The target is the DUF2267 domain-containing protein from Halogranum.

Target sequence: MNYDEFVRTVQAQSDLQTESAVAAAAESILSVLGERLSHGQAEDLAAGLPDNLAAAVTQSDGNADEFDADEFIERVRRREEEHAELDGNDAATHVRSVLVGLTESTDDDRWDDTLAQLPEDFQRLYEA

Starting nanobody (numbered sequentially, not by an antibody scheme): EVQLVESGGGLVQAGGSLRLSCVASGIDISDKLLAWYRQPPGNERDWVATIIRKKTIYADSVKGRFTVSRDNAKNTLYLQMNSLEPEDTATYYCWDPRYNIWGQGTLVTVSS

All structures and binding outcomes here are predictions from a modelled interface, not measurements.

The first candidate, K55→H in CDR2, ranks lower than the starting design. Binder K55 lies against target D112, D113 and A116 and forms a salt bridge with D113, whereas histidine keeps only the A116 contact. A shorter, mostly neutral side chain probably serves this acidic stretch of helix less well.

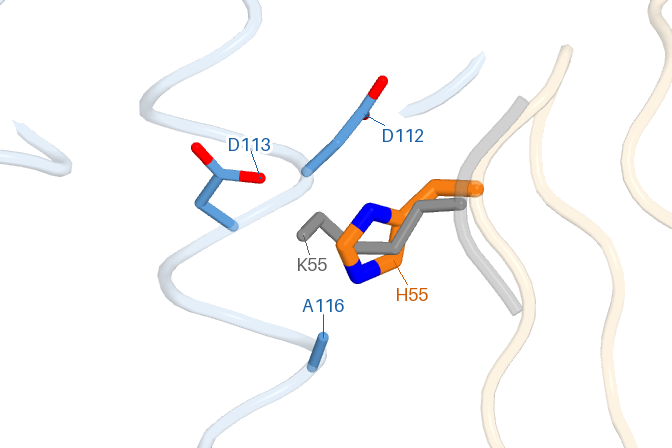
K55→H near target D112, D113 and A116, with the old side chain in gray, the new one in orange and target residues in blue. Each close-up shows one of several predicted models, with close polar atoms joined by dashes; the description keeps to bonds found in a majority of the models.

Combining R53→N in CDR2 with N100→S in CDR3 gives a far lower rank. Binder R53 hydrogen bonds to target T106 and the T103 backbone and pairs with D112, while binder N100 only grazes target R96. The variant has no reliable bound pose. Losing arginine's reach and charge is a plausible cause, but the mutations are not separated.

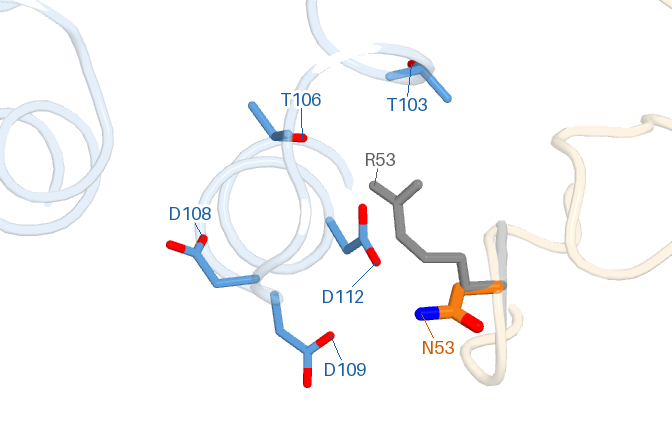
R53→N overlaid on the earlier design's pose, near target T103, T106, D108 and D112.

With A59→H and P97→W, the design ranks far lower. Binder A59 hardly reaches target E120, but binder P97 rests on target Y126 and makes a backbone hydrogen bond to R96. Both replacements add bulk, so crowding is possible, though the modelled complex is too uncertain to show it.

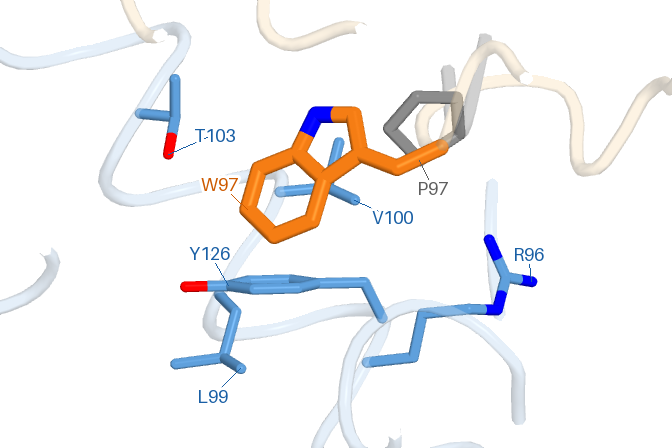
P97→W among target R96, V100, T103 and Y126.

Next come I57→E and P97→V, which rank far lower and leave the binder's placement unresolved. In the starting design, binder I57 covers target L115 and A116. Glutamate would put a charge against those nonpolar side chains, which may be costly, although removing the proline at binder position 97 could also contribute.

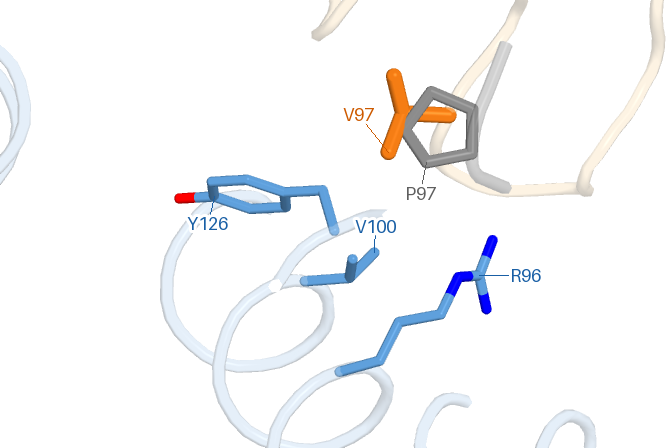
P97→V beside target R96, V100 and Y126.

The candidate carrying R53→K and P97→T ranks lower. Binder K53 preserves the salt bridge to target D112, but bonds to the backbone of T106 and D108 and gives up the bond to T103. Binder T97 keeps the backbone bond to target R96 and loses the packing on Y126. Either change could account for the drop.

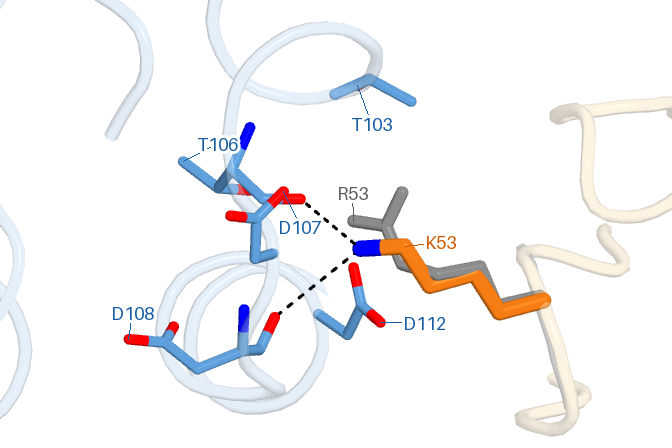
R53→K with target T103, T106, D108 and D112.

Pairing I52→D with N100→Y sends the design far lower in rank. Binder I52 sits against target T103 and D112, and binder N100 is at the fringe near target R96. No dependable pose emerges, but an aspartate beside target D112 would be expected to repel it. The tyrosine's share is unknown.

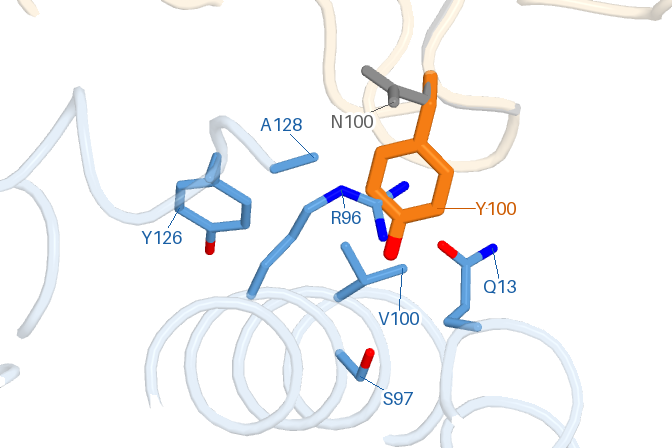
N100→Y overlaid on the earlier design's pose, near target Q13, R96, V100 and Y126.

On its own, L33→V in CDR1 ranks far lower. Binder L33 contacts both T103 and Y126 on the target, and with valine the complex cannot be modelled with confidence. Valine is still hydrophobic, but it is shorter and branches closer to the backbone, which suggests that leucine's length and shape matter here.

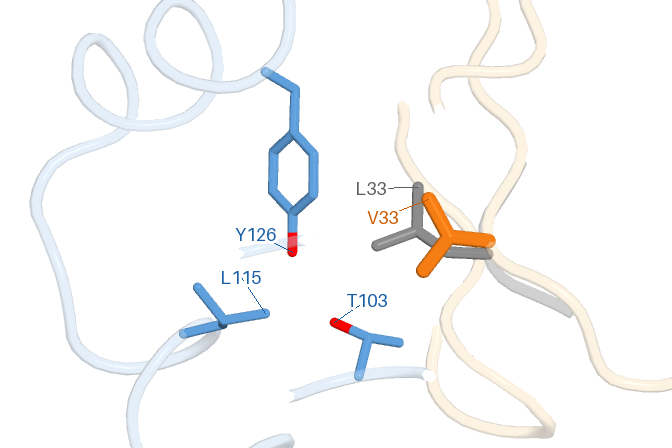
L33→V near target T103, L115 and Y126.

T50→S in CDR2 ranks higher and becomes the current lead. Binder T50 hydrogen bonds to target Q123, which serine only brushes. Elsewhere, binder L33 gains a backbone hydrogen bond to target E104, while binder I57 and P97 lose their packing on target L115 and Y126, respectively. These contacts do not readily explain the improvement.

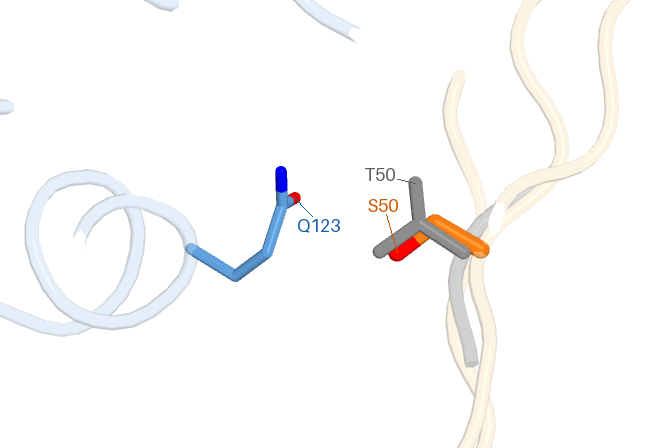
T50→S next to target Q123.

Built on that lead, S50→G with I52→L ranks far lower. Binder S50 has little contact with target Q123 to lose, and binder I52 leans on target D112. Glycine may loosen the strand, or leucine may fit differently from isoleucine, but without a trustworthy pose both ideas remain guesses.

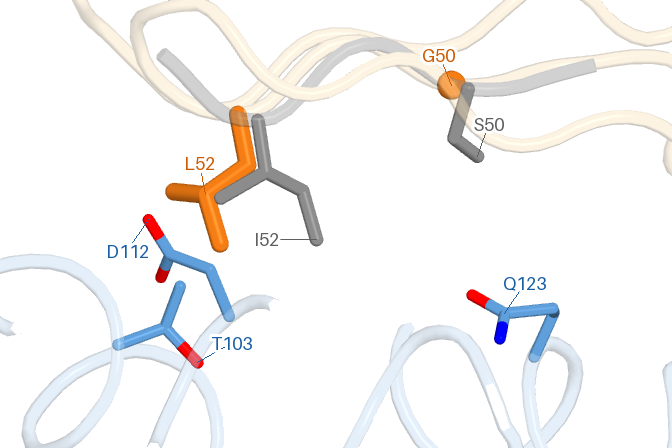
I52→L and S50→G with target T103, D112 and Q123.

The CDR3 mutations P97→I and R98→K together rank higher, and both join S50 in the current lead. Binder P97 only skims the target in the previous lead, whereas I97 makes the backbone bond to target R96 and packs against Y126. Binder K98 retains arginine's backbone bond to target Q13 and its contact with E104, adding a salt bridge to E104 and packing on V100. Binder R53 also gains a hydrogen bond to target T106, and binder I57 returns to target L115. Better nonpolar coverage and better charge pairing are both plausible, so the credit stays with the pair.

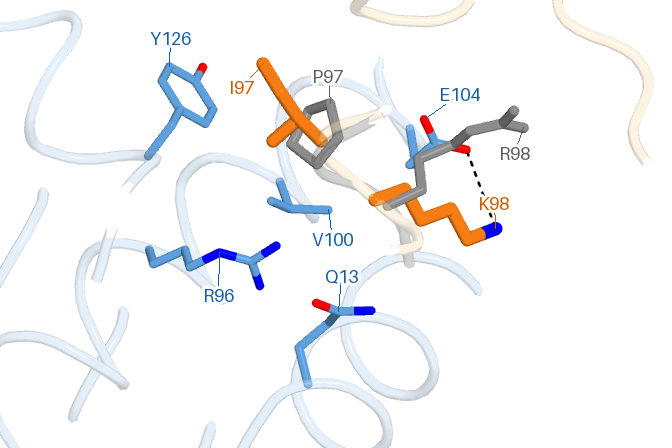
R98→K and P97→I facing target Q13, R96, V100, E104 and Y126.

K55→N plus I57→L ranks lower than the current lead. Binder N55 hydrogen bonds to the backbone of target D112 but gives up the D113 salt bridge and the A116 contact. Binder L57 keeps target A116 and loses L115. A new salt bridge from binder K54 to target D109 apparently does not compensate. As with histidine, removing the charge at position 55 accompanies a drop.

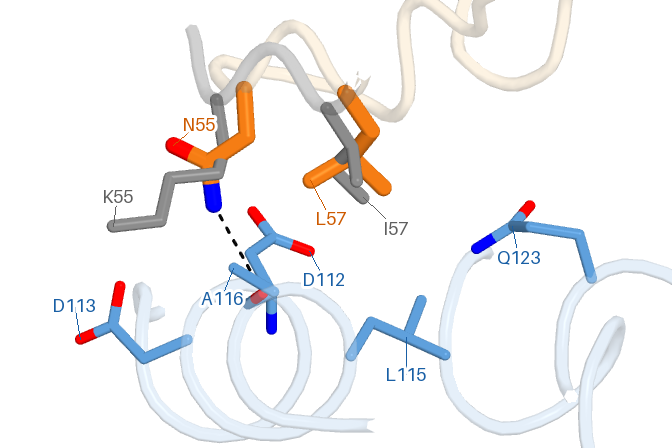
K55→N and I57→L along target D112, D113, L115 and A116.

A far lower rank follows from I97→R with N100→K, and the binder finds no convincing position. Binder I97 supplies nonpolar contact with target Y126, and both mutated positions lie near target R96. Adding positive charges beside that arginine seems a likely problem, as does losing the isoleucine's packing.

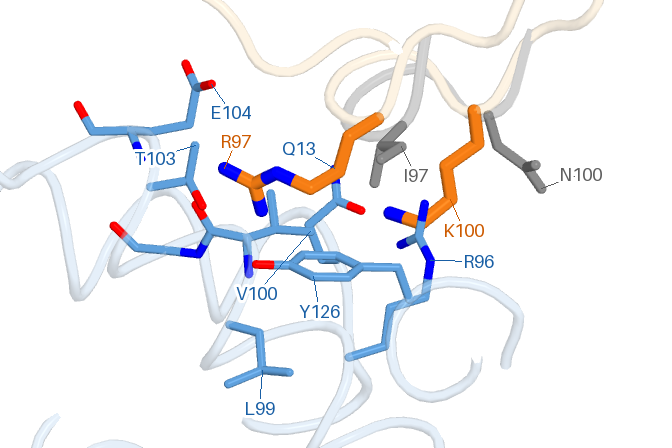
I97→R and N100→K overlaid on the earlier design's pose, near target R96, V100, E104 and Y126.

The candidate with S50→T and K54→T ranks far higher and takes over as the current lead, keeping I97 and K98. Restoring binder T50 restores its hydrogen bond to target Q123. Binder position 54 has no persistent target contact as either lysine or threonine. It is tempting to credit the hydrogen bond, but serine outranks threonine when tested alone in the starting design. An indirect effect of T54 on the CDR2 loop, or a changed preference alongside the new CDR3, is possible. The contacts do not explain the size of the gain.

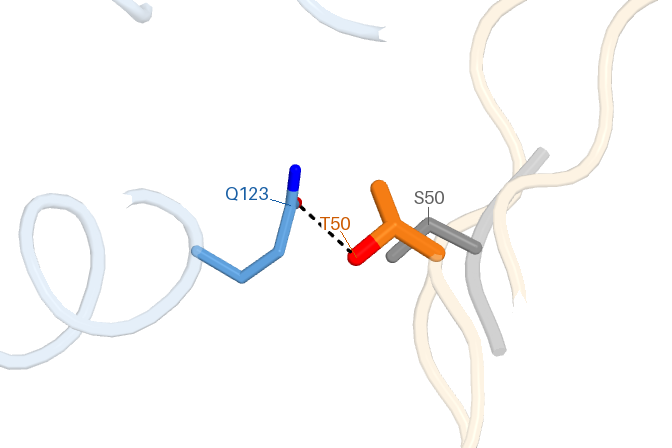
S50→T beside target Q123.

Against this lead, I52→F ranks far lower. Phenylalanine touches the same target residues as isoleucine, namely T103, D112 and L115, but its neighbours suffer. Binder R53 loses a hydrogen bond to target T106, binder I57 leaves target L115, and binder W95 leaves target Y126. The larger ring probably pushes the surrounding interface out of place.

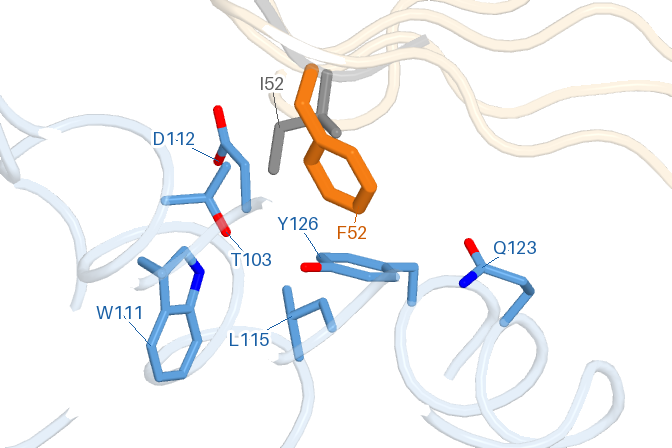
I52→F among target T103, W111, D112, L115 and Y126.

The single mutation L33→S ranks lower. Serine makes only glancing contact with target T103 and E104 and no longer reaches Y126. Binder K98 also loses its salt bridge to target E104, and binder K55 its contact with target A116. Together with the valine result, this suggests that position 33 needs a nonpolar side chain long enough to span the site.

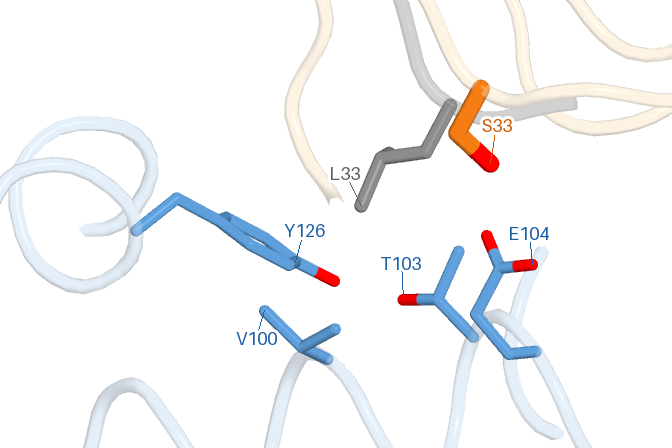
L33→S near target V100, T103, E104 and Y126.

Introducing I57→R and K98→R leaves the design ranked far lower. Binder R57 hydrogen bonds to target Q123 and the backbone of L115, L118 and P119, but of isoleucine's packing it retains only A116. Binder R98 loses the target V100 contact and the E104 salt bridge, and binder R53 drops a bond to target T106. New hydrogen bonds need not help, since polar groups must shed water to form them, though either mutation could be responsible here.

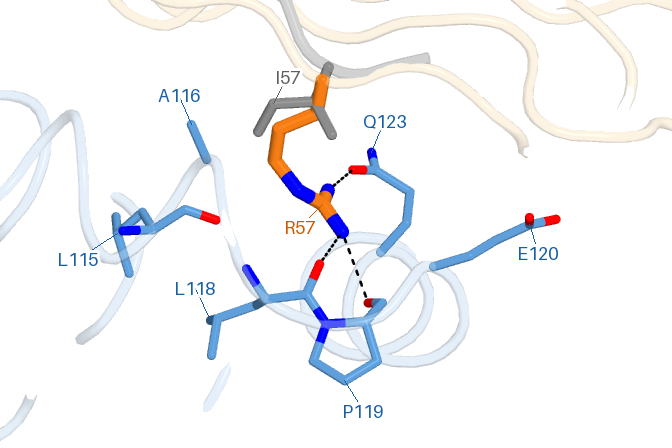
I57→R with target L115, A116, L118, P119 and Q123.

T50→I combined with Y58→H ranks far lower. Binder I50 still touches target Q123 but has no hydroxyl to bond with it, and binder H58 loses tyrosine's faint contact with target E120. Binder I52 also slips off target T103, and binder K55 off target A116. Position 50 may prefer a small hydroxyl side chain, although the histidine's effect is not isolated.

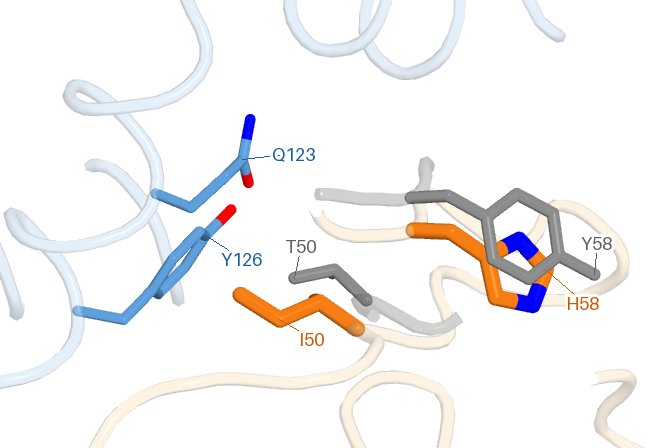
T50→I and Y58→H near target Q123 and Y126.

With L33→N and I57→L, the candidate ranks far lower. Binder N33 stays on target T103 and hydrogen bonds to E104, but loses Y126, while binder L57 loses target Q123. Binder K98 gives up both its packing on target V100 and its salt bridge to E104. The new polar contact looks like a poor trade for these losses.

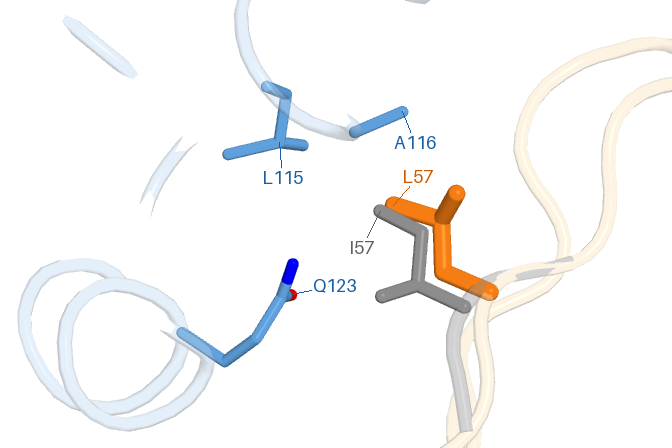
I57→L beside target L115, A116 and Q123.

The best design overall carries K54→T, P97→I and R98→K, with position 50 back at its original threonine. It ranks far higher than the start in predicted binding, and its interface is modelled with confidence.

Final sequence: EVQLVESGGGLVQAGGSLRLSCVASGIDISDKLLAWYRQPPGNERDWVATIIRTKTIYADSVKGRFTVSRDNAKNTLYLQMNSLEPEDTATYYCWDIKYNIWGQGTLVTVSS

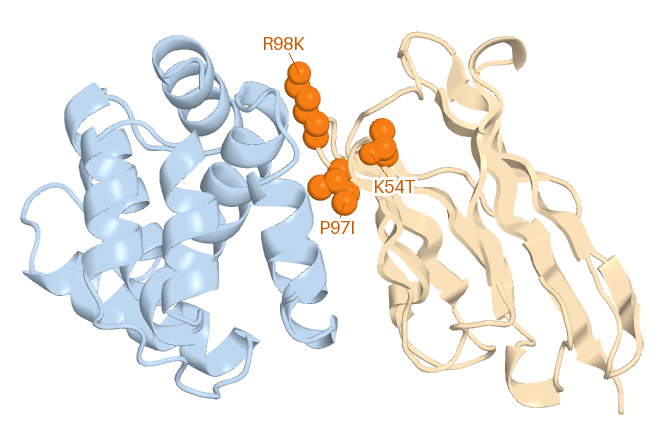
The whole final complex, with the target in pale blue, the binder in pale orange and the side chains from K54→T, P97→I and R98→K as orange spheres.

For this target, the predictions favor closely fitted aliphatic side chains bordered by positive charges. Binder L33 and I97 cover target Y126, binder L33 and I52 meet target T103, and binder I52 and I57 share target L115. Around them, binder R53, K55 and K98 pair with target D112, D113 and E104, respectively. The support for I97 and K98 comes from introducing them together.

Binder position 50 appears to suit a small hydroxyl side chain facing target Q123, and the best combination has threonine at both 50 and 54. Binder Y37, W47, D60 and W95 complete the modelled interface along target E120, Q123, Y126 and E127, but they are never mutated, so their preferences are untested.

The predictions argue most directly against shortening binder L33, enlarging I52 to an aromatic ring or trading K55 for a mostly neutral residue. Paired mutations also suggest avoiding charges at binder positions 52, 57 and 97, and giving up nonpolar packing in exchange for extra hydrogen bonds.